The target is a bacterial thioredoxin-dependent peroxiredoxin.

Target sequence: MPAKGGSASGGKPKIGQKAPAINLPDQDGKNHKLSDYKGKNVLIYFYPKDDTPGCTKQACDIRDNLPKFKKLNAVVFGISKDSVDKHKKFADKYKLPFTLLSDEDLKVLKSYGVWVKKNMMGREYMGIVRTSFLINKDSKIVKIYNNVKPPLHADQVLSDLNIVL

Starting minibinder: MEALRRMRSEEERREYFAYFLRQGREYLAELARLERRLERGDDEELEAEFNDTLAAFEDLLEMFMWYFFGF

A model of the two together, with the target as the first chain:
């Protein structure tokens, strides 16, 4: 009998698929539903933890390029398991004018397949893999960014927004 | 990559290196402190705190490798 080829990709959405639902509070406690953003392009970027060097670089690059995202009819959500209060502190510290969503229950992280088992020197633990999803105006996933380095992230997404949408 | 392509001044590189050393010491000290507490017994909250700190340290290392070696 053939072995199942490779790990099941269960839990990770695919290009062309409807993006899994989101209903999460932002840094001000305001809830955002992904369904309320039909008609707009949406960048969802998942990151491990507020106020770390790479996560801060990603956020600041988004901040510095936010007018370009807006010109391309794109809304940006940064998502981690940090609390609303931690997101508020992070946003205040770096003057982040876009939305950070808190997924303390891990529901959205799991539905997007980014809450994964990691192994570091024999220690297994669950963590967030740095992943981004570009979602079109019909709530369909059109691009997935698995290996984008924080310093390159915003420019790569902006380039793709100009091409694929 | 872009950081390497900019041919950063030696002073900028020293400052960035010093920053990474300082942050690394802080994360490693916290990890050691949490590990010692975890040796006294399982605690779900302490284990989560340890894993969060480890994730922050991994992020620091990723940025260090990218800035100094381009990957």

Every structure and every effect on binding described here is computed, not measured in an experiment.

The first variant makes the binder replacements A56L, D59G and W66A, all in helix 2. A56 grazes target K49 and T52, D59 hydrogen-bonds to target T52 and the G54 backbone while pairing with R130, and W66 lies against target P151 and L152. The variant ranks far worse, so the starting design remains the template. No reliable complex emerges; removing both a polar anchor and an aromatic contact is a plausible cause.

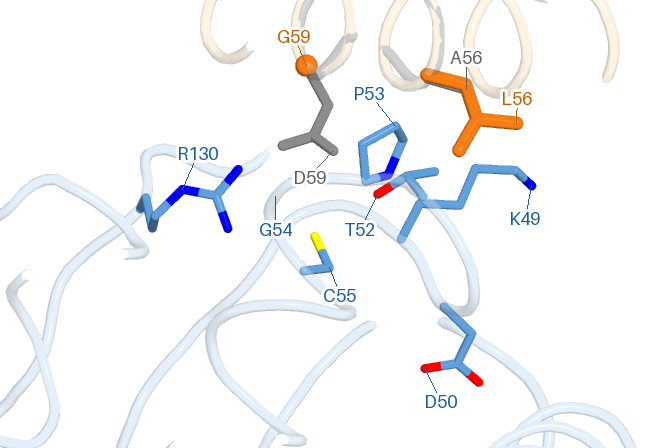
D59G and A56L near target K49, T52, G54 and R130, with old side chains gray, new ones orange and target residues blue. Throughout, dashed lines are the polar contacts of just the one model drawn; the text follows the consensus of the predictions, so the two can differ.

A3P and L4F alter the binder's N-terminal loop, where neither residue has a steady target partner. The pair is expected to help and is carried forward. F4 rests on target P53, and its backbone hydrogen-bonds to target K57. The ring may add nonpolar contact while proline stiffens the loop, though their contributions cannot be separated.

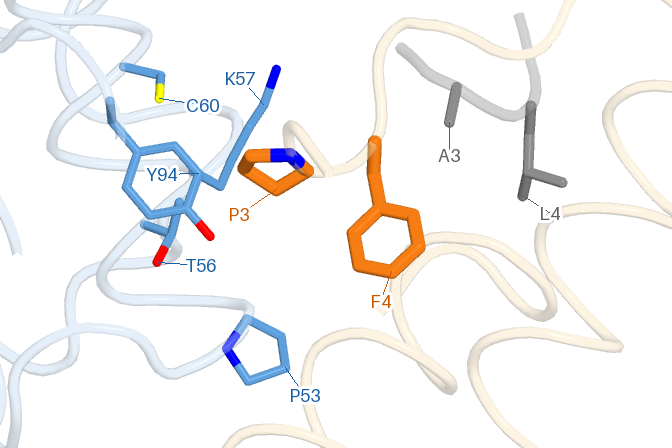
L4F and A3P beside target P53, K57 and C60.

E2W replaces a loop residue salt-bridged to target R63, and D59W replaces the aspartate held by target T52, G54 and R130. By the model, this variant is far less likely to bind. Its placement is uncertain, but a bulky, uncharged indole probably cannot satisfy the polar site that surrounds the small carboxylate.

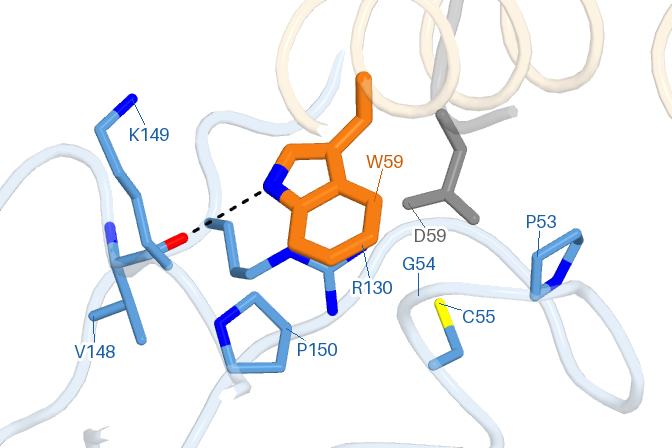
D59W near target G54, C55, R130 and P150.

E2D shortens the binder's link to target R63, while F50D replaces a helix 2 ring lying along target R123. The result ranks worse. Neither aspartate keeps a steady contact, and binder F4 loses its hydrogen bond. New contacts elsewhere, including binder L46 with target Y125, apparently do not compensate.

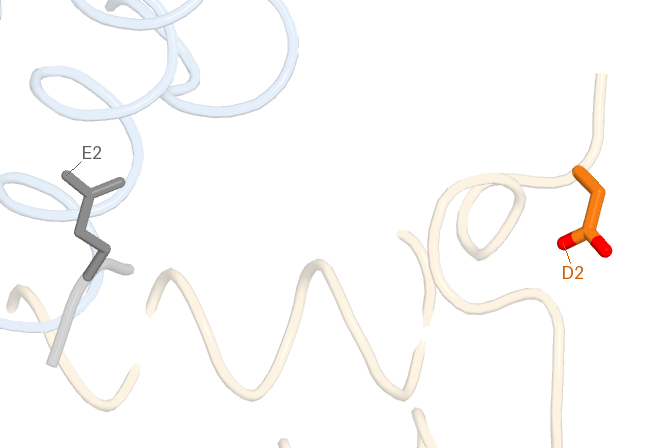
E2D, with no target residue close enough to be drawn.

R25A changes a helix 1 residue with no steady target contact. With it come A55T, where alanine brushes target Y125, and W66F, over target P151 and L152. This variant ranks better and becomes the template. T55 meets target P48, F66 adds target K149 to the tryptophan's partners, and binder Y67 reaches P151. A closer fit along helix 2 is the likely benefit, although no single replacement can be credited.

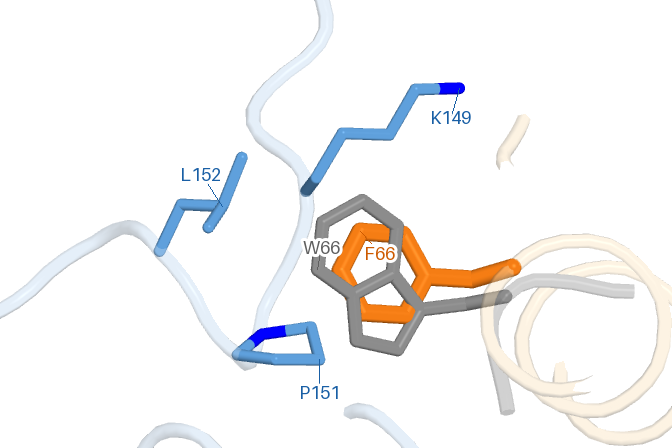
W66F against target K149, P151 and L152.

D52F and L54N lie in helix 2, where D52 forms salt bridges with target K49 and K81, and L54 touches target M120 and Y125. Together they are expected to hurt. F52 still touches K49 but cannot pair with either charge, and N54 keeps only Y125. Each side chain seems mismatched: a nonpolar ring faces lysines, and a polar amide faces a hydrophobic patch.

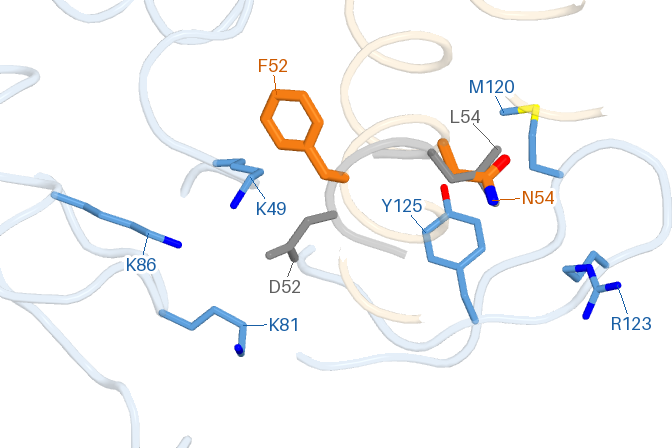
L54N and D52F near target K49, K81, M120 and Y125.

In the same helix, A56P replaces the alanine skimming target K49 and T52, and F66Y adds a hydroxyl to the ring on target K149, P151 and L152. The model makes binding less likely. P56 keeps the light contacts, but Y66 retains only P151, and binder D52 loses its salt bridge to K49. Proline, which lacks a backbone NH, may disturb the helix that aligns these groups.

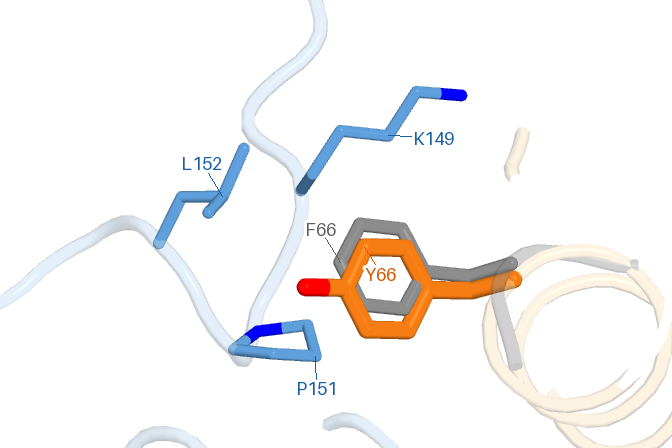
F66Y beside target K149, P151 and L152.

F4L replaces the loop ring resting on target P53, and is joined by E58K and D59E in helix 2. E58 pairs with target K118, touches M120 and hydrogen-bonds to Y125, while D59 is held by target T52, G54 and R130. The combination ranks far worse than the template. L4 and K58 have no steady partners, and E59 keeps only the salt bridge to R130. Glutamate is probably too long for the aspartate's hydrogen bonds, and lysine may be repelled by target K118, though the three effects cannot be told apart.

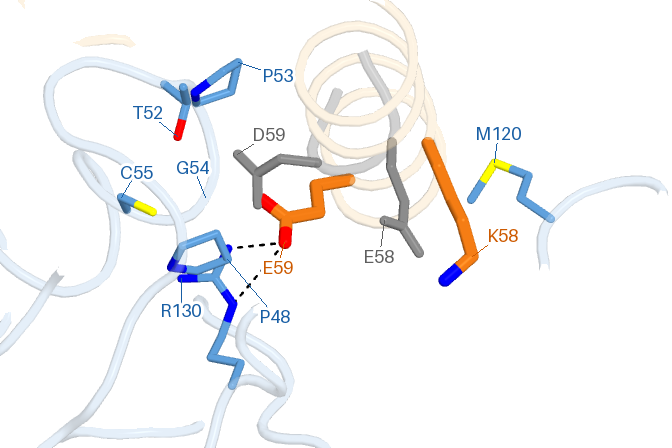
D59E and E58K near target T52, G54, M120 and R130.

R5A removes a loop arginine that pairs with target D64 but sits near the like charge of target R63. F71L changes the binder's last residue, whose backbone hydrogen-bonds to target K149. The ranking hardly moves, and the template stays. A5 has no steady partner, so the lost attraction and lost repulsion may cancel. L71 keeps the backbone bond, which seems not to require a ring.

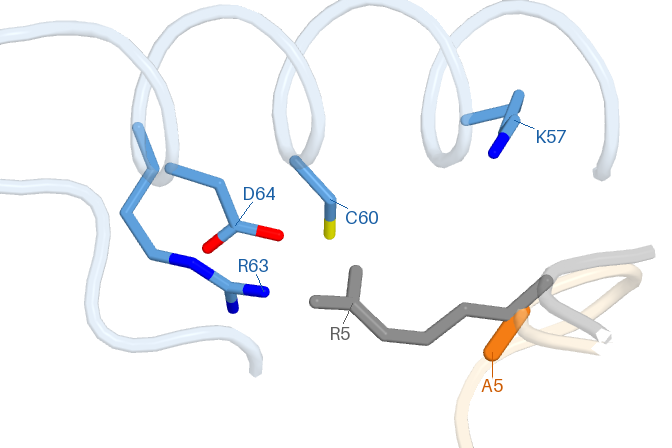
R5A near target R63 and D64.

E47D, F57Y and L61I are conservative replacements in helix 2. E47 only just reaches target R123, while F57 rests on target M120 and L61 grazes it. The set is expected neither to help nor to hurt, and is not kept. D47 forms a salt bridge with R123, Y57 stays on M120, and I61 loses contact. The new ion pair may be worth little, or be offset by small losses.

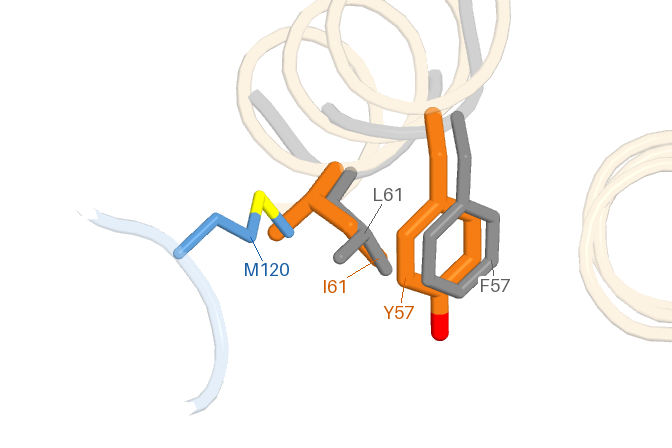
F57Y and L61I around target M120.

E2T replaces the glutamate that now touches target C60 and Y94 as well as R63, and Y27K replaces a helix 1 tyrosine at the edge of target P53. This variant ranks level with the template, which is retained. K27 has no steady partner, but T2 keeps C60 and hydrogen-bonds to target R63 and D64. Those bonds, with a new salt bridge from binder E62 to target R130, may make up for the lost ion pair.

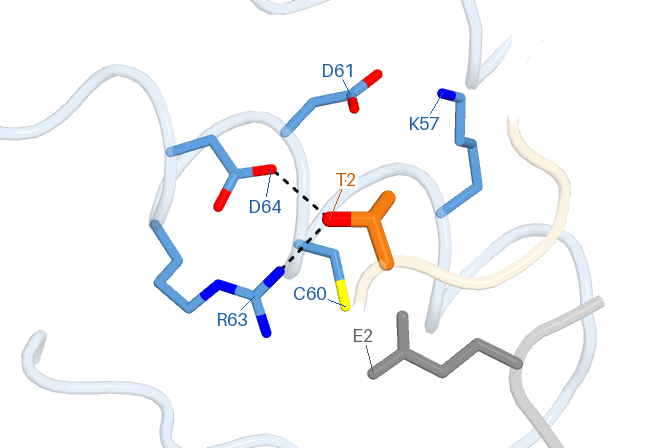
E2T near target C60, R63 and D64.

D52S, L54P and L61H affect the binder aspartate paired with target K49 and K81, the leucine on target M120 and Y125, and the leucine just reaching M120. They are expected to hurt greatly. The model finds no dependable docking arrangement. Lost charge pairing, lost hydrophobic contact and a proline within helix 2 could all contribute.

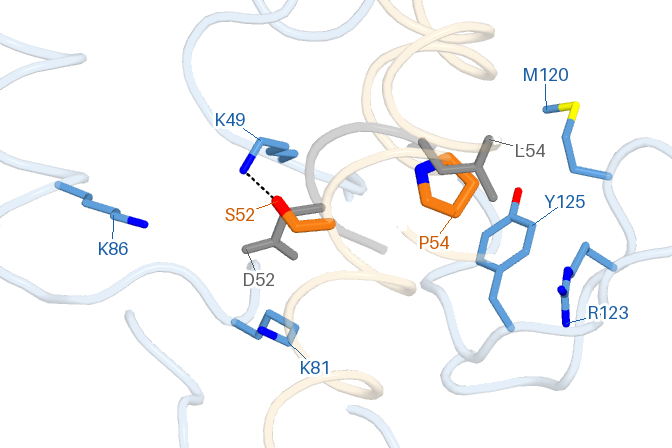
L54P and D52S near target K49, K81, M120 and Y125.

Y19K, in helix 1, is combined with E58D and F66Y. Y19 brushes target P53, and F66 covers target K149, P151 and L152. E58, in helix 2, pairs with target K118, touches M120 and hydrogen-bonds to Y125. Predicted binding is about unchanged, and the template stands. K19 has no steady contact and D58 keeps only M120, suggesting that the glutamate's polar links are dispensable. Y66 keeps all the ring's partners this time, which points toward A56P as the earlier difficulty without proving it.

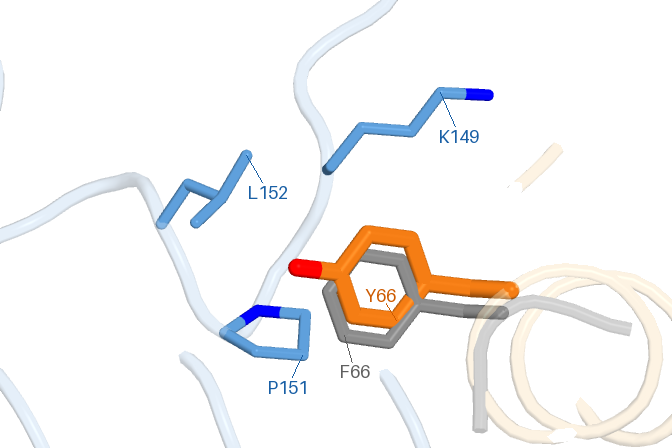
F66Y with target K149, P151 and L152.

M63Y replaces a helix 2 methionine nestled among target P53, G54, K57, P150 and P151, while F66V removes the ring on target K149, P151 and L152. The variant ranks worse. Y63 misses P53, V66 misses L152, and binder Y67 leaves P151. Flexible methionine probably follows this surface better than a rigid ring does, and valine may be too short to span the adjoining patch.

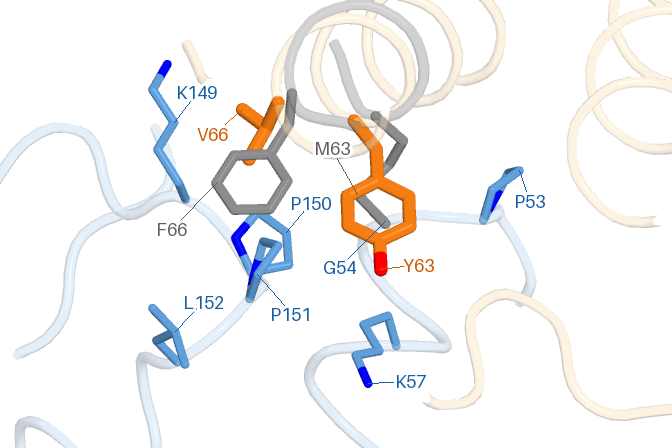
M63Y and F66V among target P53, K57, P150, P151 and L152.

M7P changes a loop residue with no steady target partner. It comes with E58D, shortening the side chain that reaches target K118, M120 and Y125, and F71R, at the backbone link to target K149. By the model this variant is far more likely to bind, and it becomes the template. P7 makes no steady contact, D58 only grazes M120, and R71 keeps the backbone bond. Binder P3 gains target K57 and C60, while binder E2 leaves target C60 and Y94 and binder F4 leaves target P53. Proline may favor a better loop shape, but the contacts do not explain so large a gain.

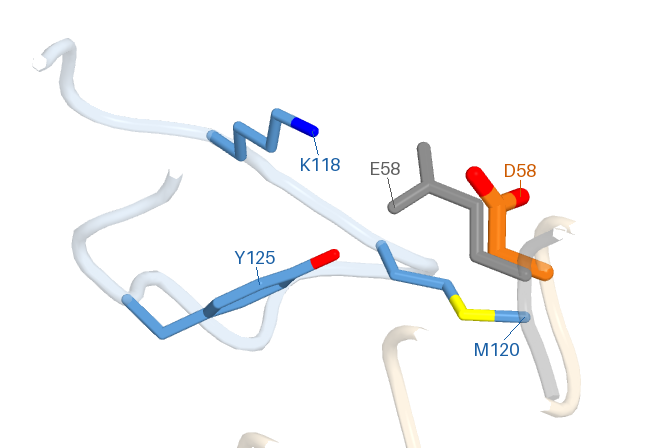
E58D near target K118, M120 and Y125.

R8E in the binder's loop, with G24S and E39R in helix 1, changes residues that have no steady contact with the target. The variant ranks about the same and is not adopted. The new side chains also find no partners, which probably explains why even charge reversals are tolerated here.

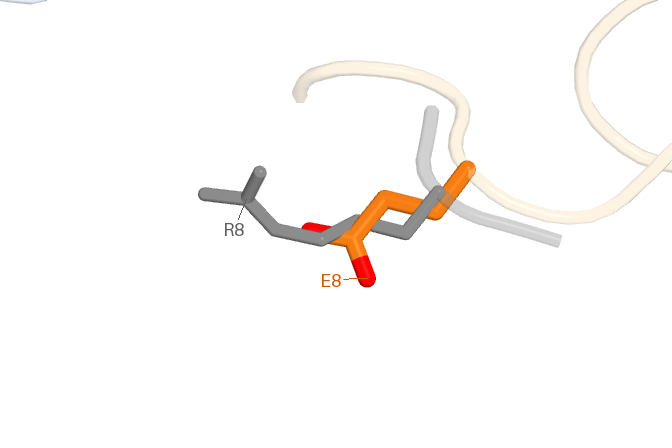
R8E, with no target residue near enough to be shown.

The best design carries A3P, L4F, M7P, R25A, A55T, E58D, W66F and F71R, and ranks far better than the start, with a confidently predicted interface.

Final sequence: MEPFRRPRSEEERREYFAYFLRQGAEYLAELARLERRLERGDDEELEAEFNDTLTAFDDLLEMFMFYFFGR

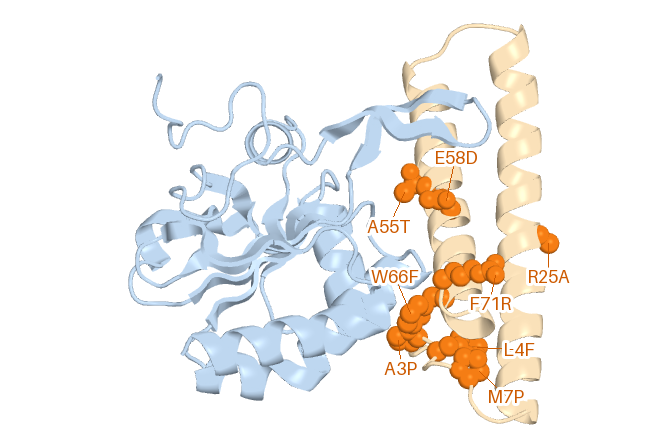
The final complex, with the target pale blue, the binder pale orange and side chains that differ from the start as orange spheres.

The predictions favor a binder whose helix 2 carries most of the interface, although grouped replacements leave each position's role an inference. They favor aspartate at binder position 59, for target T52, R130 and the G54 and C55 backbone, and an acid at 52, for target K49 and K81. The preferred nonpolar groups are a ring at 50 along target R123, leucine at 54 and a ring at 57 on target M120, leucine at 60 and methionine at 63 against the target's prolines, and an aromatic at 66 spanning target K149, P151 and L152. Threonine at 55 and loop prolines at 3 and 7 accompany gains, while position 71 makes its contact through the backbone. The changes to avoid, by the model, are resizing or neutralizing binder D59, putting proline at 54 or 56, exchanging polar and nonpolar character at 50, 52 and 54, and shrinking 66 to a small aliphatic side chain.